Engineer: The site on this anti-anti-sigma factor from Kineosporiaceae mixes greasy helical side chains with charged residues. How does a minibinder cover the first without leaving the second unpaired?

The target sequence is MRLEALPERRNGVRVLRAHGELDVTAAPAVLPGVPDLVADAAAVVLDLSALSFFDSAGVRLVDQLSRECTRSRAPFRVVAPPRTPSRRVLELVGLDALADDDLPAALRAVGGAVGSGGAGGA

The starting binder is MKRVSVNVVGIADIDKKKFVLMDLGLGDKTISPEEAIEKAVKVIEEFLEKNKVKNFEILVHVVVEKEGEKPERHLVFADSVEDAKKELEEILLN

Folding the sequences together gives this model.
């Protein structure tokens, strides 16, 4: 399990790709670093498409990133492909407004976001 | 006037690496917040007992709607039934 920062994009969009299983036992190693992951980013995309397992810890990560991005006024989107466990769980917790089907869609969404209160949550 | 929605979303069984989605909507109807908490606790306790789950995390999604205000959303993450109950009480009974 790990969270990979992809090579930095010129527009300051930070893409974080989650690998393996983000489960309750892995969360203590990841969640404390969330503020640093968001710091100075123009926008953040969390890509969950490579995850093999998603539980309450995945929800913690999405929720915490969303809150940090709101604080820093950075747009935040999540790649959670349709009919995946991550997409289903996000729907149940009311966070599906953050979700896009694939990375290109998420990148378009953050590139189109302009200012106001929708940036962090849609 | 205050309306509440309590959804026991699921329970992460840490030892078996399972996330059991329950999607049990409680309290978004005509029942009181106190009754919604009681039902949520009972459902969680029965699941944990029946399936002999010892190491877990409980996820509950709560929405509180007050007339004329935006809905307040709360996610409850708890590793014991007692803590889940306390957090739900703090959210719903203030």
């Amino acid at each position: 399990m790990r969270l990979e920062a992809l090579p930095e994009r010129r527009n300051g969009v930070r893409v974080l790709r989650a690998h393996g299983e983000l489960d309750v036992t892995a969360a203590p190693a990841v969640l404390p670093g969330v503020p640093d992951l968001v710091a100075d980013a123009a926008a953040v995309v969390l890509d969950l498409s490579a995850l093999s397992f998603f539980d309450s810890a995945g929800v913690r990560l999405v929720d915490q990133l969303s809150r940090e991005c709101t604080r820093s006024r950075a747009p935040f989107r999540v790649v959670a492909p349709p009919r995946t466990p991550s997409r289903r769980v996000l729907e149940l917790v009311g966070l599906d407004a953050l979700a896009d089907d694939d990375l290109p869609a998420a990148l378009r969404a953050v590139g189109g976001a302009v200012g106001s209160g929708g940036a962090g949550g849609a | 006037m205050k309306r509440v929605s309590v959804n026991v979303v699921g329970i992460a069984d840490i030892d078996k690496k399972k996330f059991v989605l329950m999607d049990l909507g409680l309290g978004d109807k005509t029942i009181s917040p106190e009754e919604a908490i009681e039902k949520a606790v009972k459902v969680i306790e029965e699941f944990l007992e029946k399936n002999k789950v010892k190491n877990f995390e409980i996820l509950v999604h709560v929405v509180v709607e007050k007339e004329g205000e935006k809905p307040e959303r709360h996610l409850v993450f708890a590793d014991s039934v007692e803590d889940a109950k306390k957090e739900l009480e703090e959210i719903l009974l203030n």

Analyst: It begins with four strands facing the site. All structures and binding effects here are computed, and only experiments could confirm them.

Engineer: Take the binder's phenylalanine 19 to leucine with histidine 61 to phenylalanine. Is that candidate predicted to bind more strongly?

Analyst: No, far more weakly. On strand 2, Phe19 packs against target Asp55, Ser56 and Val89, while leucine reaches only Asp55. On strand 3, Phe61 still touches target Val93 but lacks histidine's hydrogen bond to its backbone. Either loss could matter.

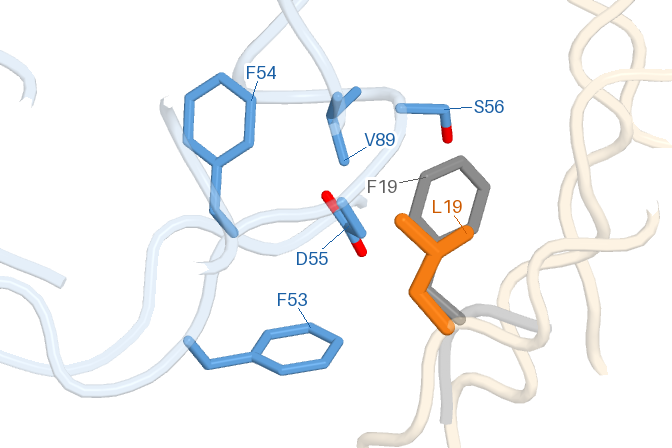
Phenylalanine 19 to leucine near target Asp55, Ser56 and Val89, with the old side chain gray, the new orange and target residues blue. Dashes in these pictures mark polar contacts in a single prediction; the text goes by what most predictions agree on, which may be fewer bonds.

Engineer: Is complex formation favoured or disfavoured by asparagine 7 to lysine?

Analyst: Neither, in the prediction. Both side chains only graze target Leu92 from strand 1, so the starting design stays.

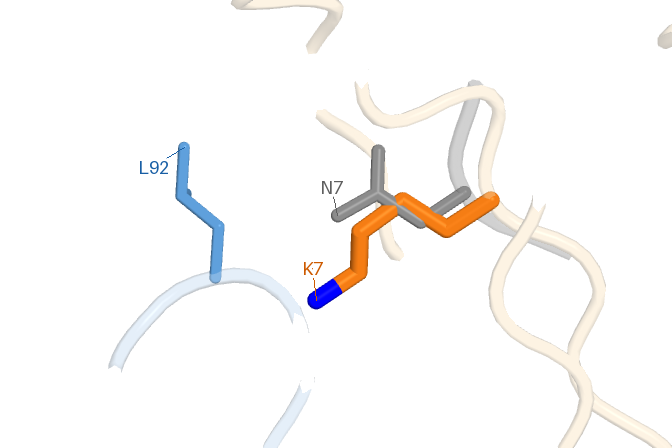
Asparagine 7 to lysine beside target Leu92.

Engineer: How does aspartate 23 to tryptophan fare against the best design so far?

Analyst: Far worse, with no reliable predicted pose. The binder's Asp23, on strand 2, forms a salt bridge with target Arg88 and touches Leu92. Losing the charge or adding bulk could be responsible.

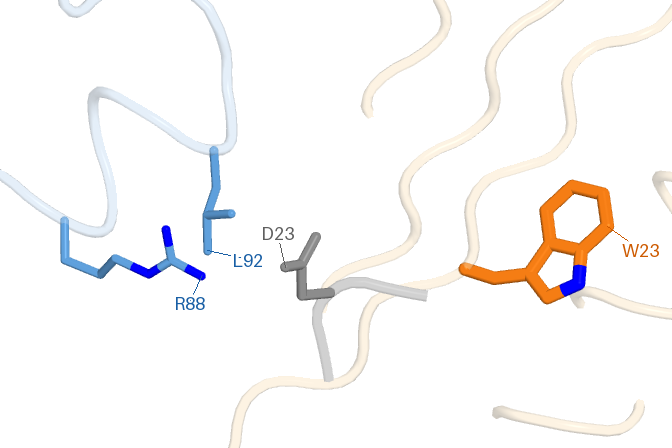
Aspartate 23 to tryptophan, overlaid on the earlier pose, near target Arg88 and Leu92.

Engineer: Does glutamate 57 to tyrosine make a stronger binder?

Analyst: No, it is predicted to be much weaker, and its placement is uncertain. Glu57, on strand 3, packs on target Val24 and Ser56, hydrogen-bonds to Ser56 and pairs with Arg60. A neutral ring cannot replace that salt bridge.

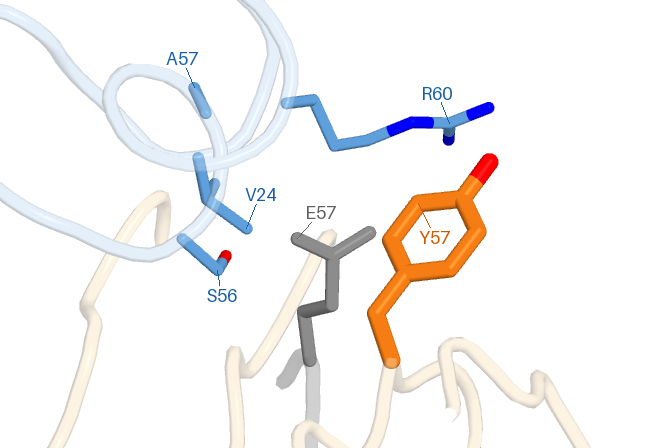
Glutamate 57 to tyrosine near target Val24, Ser56 and Arg60.

Engineer: Do lysine 18 to arginine and phenylalanine 77 to isoleucine favour the complex?

Analyst: They strongly disfavour it in the prediction. Position 18 merely brushes target Phe53 either way. Phe77, on strand 4, covers target Ser56, Val59 and Arg60, but isoleucine keeps only Arg60. The binder's Lys17 also loses contacts with target Glu21, Asp23 and Phe53. I suspect the missing ring, though the substitutions come together.

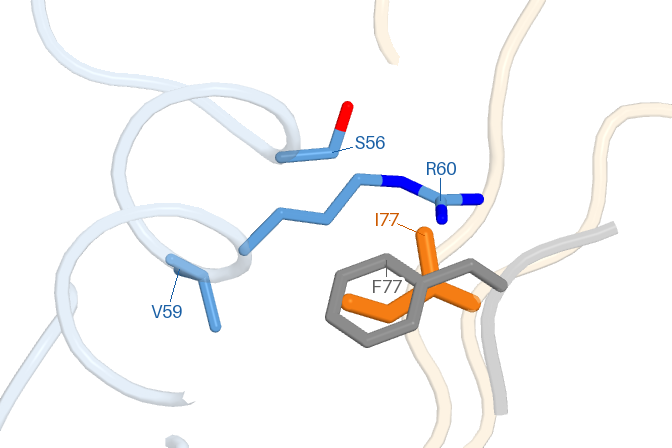
Phenylalanine 77 to isoleucine near target Ser56, Val59 and Arg60.

Engineer: How does phenylalanine 19 to tyrosine with leucine 21 to phenylalanine compare?

Analyst: Far worse, with no trustworthy modelled complex. The binder's Phe19 and Leu21 both rest on target Val89 from strand 2, so enlarging both may crowd that patch.

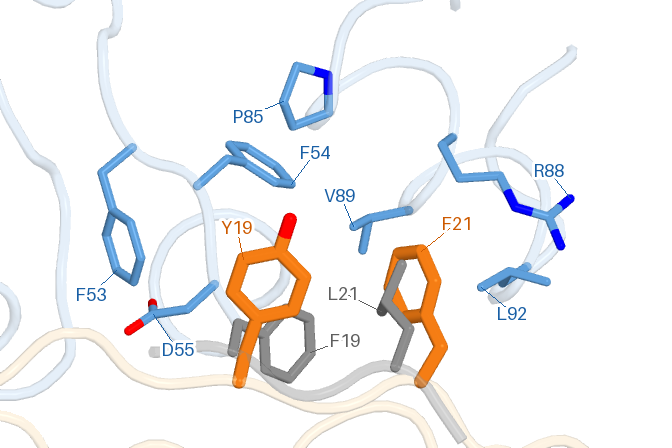
Phenylalanine 19 to tyrosine and leucine 21 to phenylalanine, overlaid on the earlier pose, near target Asp55, Val89 and Leu92.

Engineer: Is binding stronger with lysine 18 to glutamate and phenylalanine 19 to proline?

Analyst: No, the prediction is far weaker, without a dependable pose. Proline removes the packing ring and a backbone hydrogen-bond donor, which may distort strand 2. The neighbouring charge reversal could also contribute.

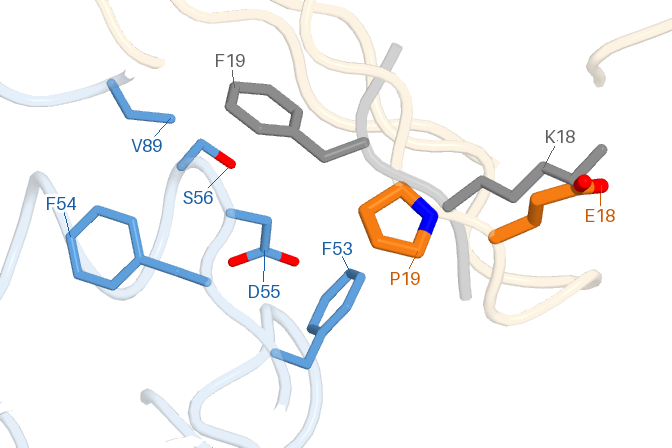
Phenylalanine 19 to proline and lysine 18 to glutamate, overlaid on the earlier pose, near target Phe53, Asp55 and Val89.

Engineer: Is the complex favoured or disfavoured by histidine 61 to tyrosine with lysine 70 to glutamate?

Analyst: Favoured, as computed, and this becomes the best design so far. Tyr61 gives up the backbone hydrogen bond but packs on target Gly94 as well as Val93. Glycine, lacking a side chain, plausibly lets a ring lie close. Loop position 70 has no steady target contact before or after, but its effect cannot be separated.

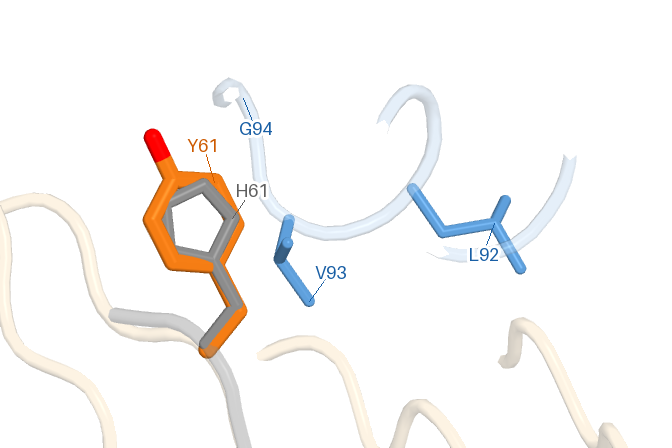
Histidine 61 to tyrosine near target Leu92, Val93 and Gly94.

Engineer: Building on that, how do lysine 17 to leucine and glutamate 57 to serine fare?

Analyst: Worse, in the prediction. Leu17, on strand 2, touches target Asp23 and Phe53 but forfeits lysine's salt bridges to Glu21 and Asp23. Ser57 keeps only target Val24, losing Ser56 and Arg60. Both remove charge pairing, so either may be responsible.

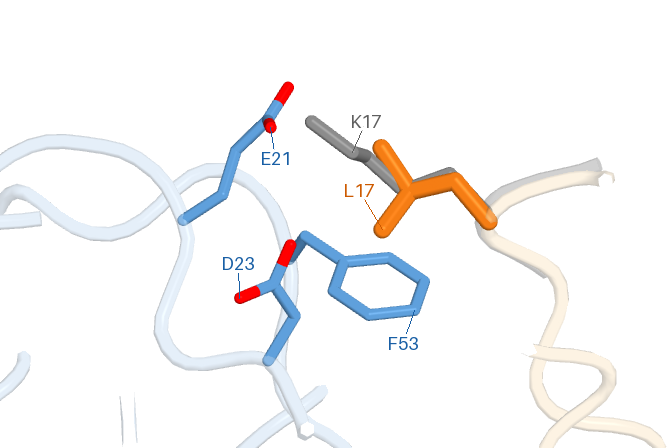
Lysine 17 to leucine near target Glu21, Asp23 and Phe53.

Engineer: Do isoleucine 31 to lysine and glutamate 69 to lysine strengthen binding?

Analyst: No, predicted binding is about the same, and neither is kept. Both lie in loops without lasting target contact. The binder's Leu21 slips off target Val89, at no evident cost.

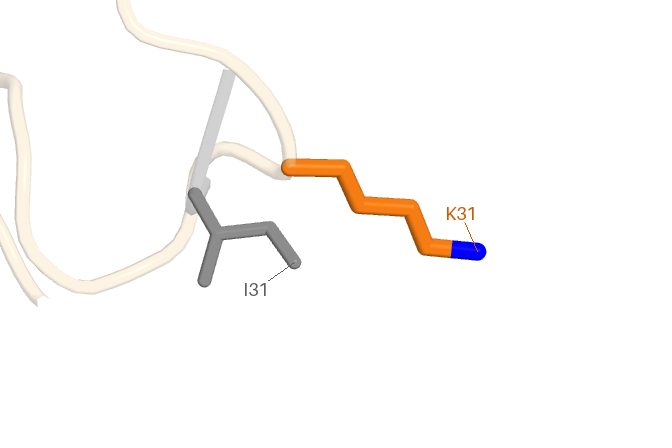
Isoleucine 31 to lysine, with no target residue close enough to draw.

Engineer: Does phenylalanine 19 to histidine favour or disfavour the complex?

Analyst: It is computed to disfavour it heavily. His19 keeps target Asp55 and gains a hydrogen bond to the Phe54 backbone, but loses Ser56 and Val89. This isolated substitution suggests that a polar bond cannot repay the larger nonpolar ring's packing.

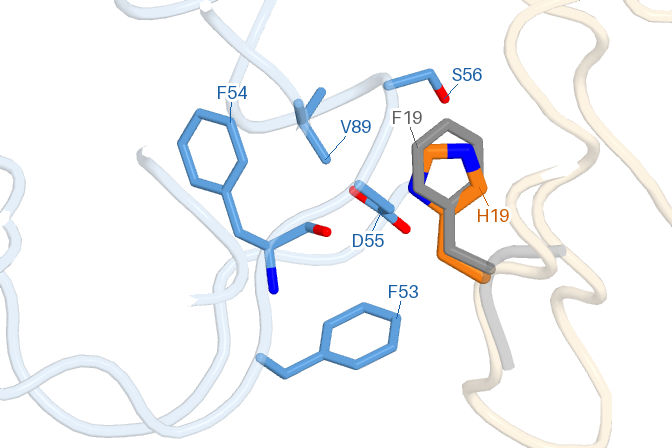
Phenylalanine 19 to histidine near target Phe54, Asp55, Ser56 and Val89.

Engineer: How does valine 6 to lysine fare?

Analyst: Better, by prediction, so it joins Tyr61 and Glu70 in the best design so far. On strand 1, valine has no steady target contact, and lysine only skims target Leu92. The binder's Lys17 gains packing on target Asp23, while the binder's Val9 and Asp23 leave target Leu92, and Val9 also leaves Val93. These contacts do not explain the gain.

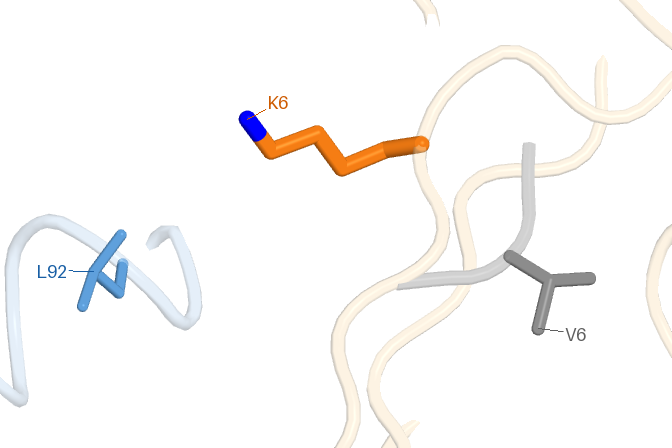
Valine 6 to lysine beside target Leu92, with the old binder overlaid on the new pose.

Engineer: Is the leucine 21 to tyrosine candidate a stronger binder?

Analyst: No, it is predicted to be weaker. Tyrosine keeps target Val89 and Leu92 and adds Arg88, while the binder's Leu75 gains target Val93. Despite the extra contact, a bulky, hydroxyl-bearing ring may suit this aliphatic patch less than leucine does.

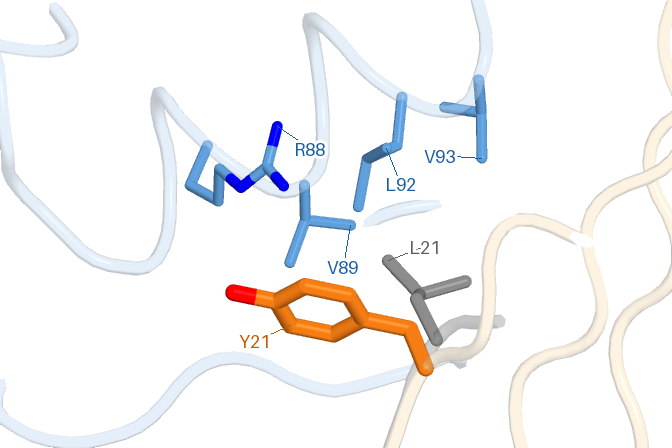
Leucine 21 to tyrosine near target Arg88, Val89 and Leu92.

Engineer: Does glutamate 57 to arginine favour complex formation?

Analyst: The prediction disfavours it. Arg57 keeps target Val24 but loses the Ser56 hydrogen bond and Arg60 salt bridge, and the binder's Lys17 packs less on target Asp23. A positive charge beside target Arg60 probably repels it.

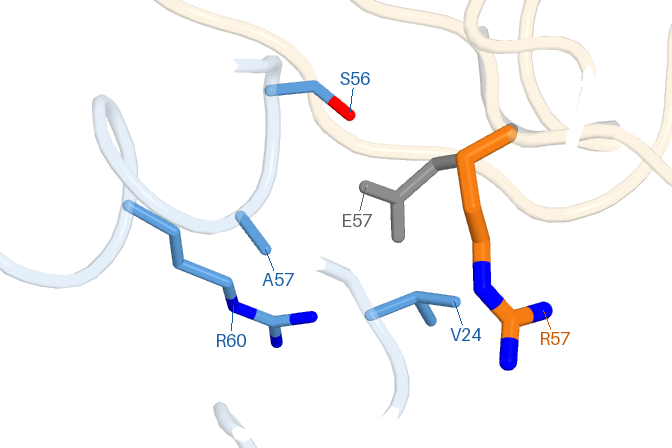
Glutamate 57 to arginine near target Val24, Ser56 and Arg60.

Engineer: How does leucine 21 to tyrosine fare alongside glutamate 57 to glutamine?

Analyst: Worse than the best design so far, as modelled. Tyr21 keeps target Val89 and Leu92. Gln57 retains target Val24 and the Ser56 hydrogen bond, but no salt bridge. Added packing elsewhere on target Leu92 and Val93 does not compensate. Since Tyr21 alone is already unfavourable, glutamine's share is unclear.

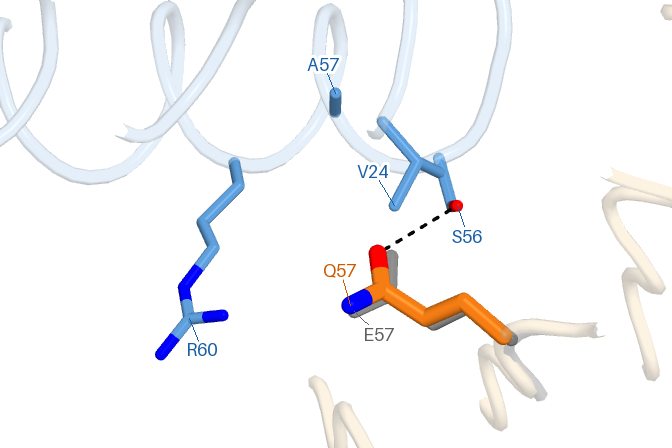
Glutamate 57 to glutamine near target Val24, Ser56 and Arg60.

Engineer: Do alanine 12 to tryptophan and phenylalanine 77 to aspartate give a stronger binder?

Analyst: No, a far weaker one is predicted, with no settled pose. Ala12, on strand 1, sits against target Asp55, where tryptophan may not fit. Asp77 replaces the ring covering target Val59 with a small charged group. Either could disrupt docking.

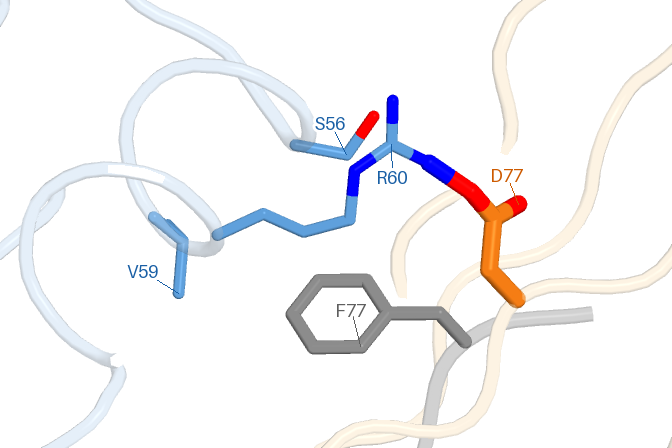
Phenylalanine 77 to aspartate near target Ser56, Val59 and Arg60.

Engineer: Is the complex favoured by phenylalanine 77 to leucine?

Analyst: It is disfavoured in the prediction. Like isoleucine, leucine holds target Arg60 but loses Ser56 and Val59. With nothing else changed, this suggests that the position needs the ring's breadth as well as its hydrophobicity.

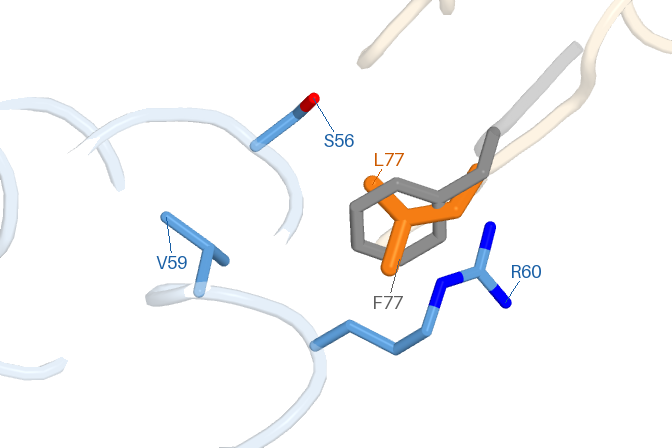
Phenylalanine 77 to leucine near target Ser56, Val59 and Arg60.

Engineer: How does leucine 75 to phenylalanine compare?

Analyst: About equally in the prediction, so leucine stays. On strand 4, the ring keeps target Val59 and Asp63 and adds Val93 and Leu95, while the binder's Leu59 loses target Ser56. The gains and loss may cancel.

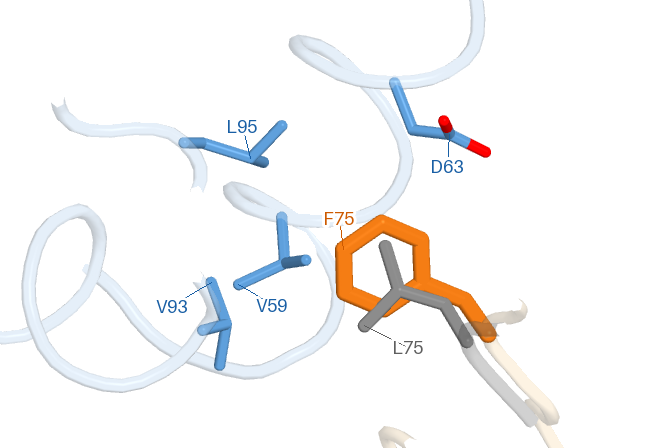
Leucine 75 to phenylalanine near target Val59, Asp63, Val93 and Leu95.

Engineer: Is binding stronger with leucine 59 to tyrosine and tyrosine 61 to phenylalanine?

Analyst: No, it is predicted to be far weaker, and the pose is unresolved. The binder's Leu59, on strand 3, nestles among target Ser56, Val59 and Val93, where tyrosine may be too large. Position 61 also loses its hydroxyl, so the cause is uncertain.

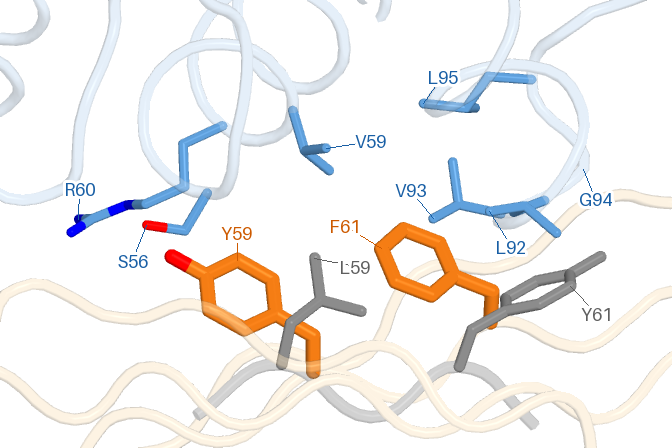
Leucine 59 to tyrosine and tyrosine 61 to phenylalanine near target Ser56, Val59, Val93 and Gly94.

Engineer: Which design is best overall?

Analyst: The one carrying valine 6 to lysine, histidine 61 to tyrosine and lysine 70 to glutamate. It is predicted to bind far better than the start, with a confidently modelled interface.

Its sequence is MKRVSKNVVGIADIDKKKFVLMDLGLGDKTISPEEAIEKAVKVIEEFLEKNKVKNFEILVYVVVEKEGEEPERHLVFADSVEDAKKELEEILLN

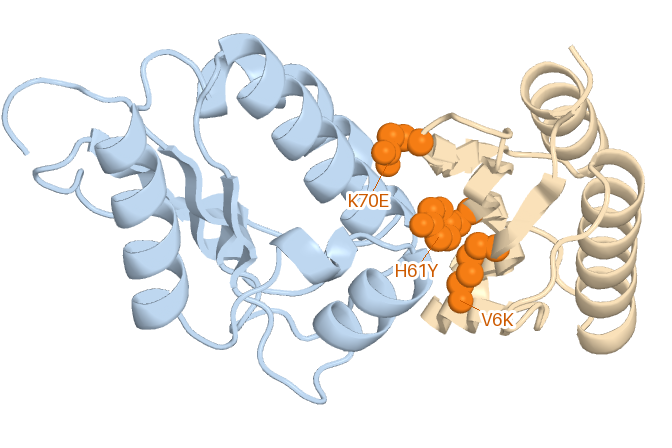
The final complex, with the target pale blue, the binder pale orange and side chains that differ from the start as orange spheres.

Engineer: What does this target want from a binder?

Analyst: The predictions favour phenylalanines at binder positions 19 and 77, spanning target Asp55, Ser56 and Val89 on one side and Ser56, Val59 and Arg60 on the other. They favour leucine at 21 against target Val89 and Leu92, and Glu57 pairing with target Arg60 and Ser56.

With evidence only from paired substitutions, they also favour Tyr61 over target Val93 and Gly94, Lys17 beside target Glu21 and Asp23, and the compact Ala12 and Leu59. Lys6 helps for unclear reasons, and position 75 accepts leucine or phenylalanine.

They argue against shrinking either phenylalanine, removing the charge pairs, or placing bulky rings at binder positions 21, 23 and 57. Extra contacts alone do not make a better design.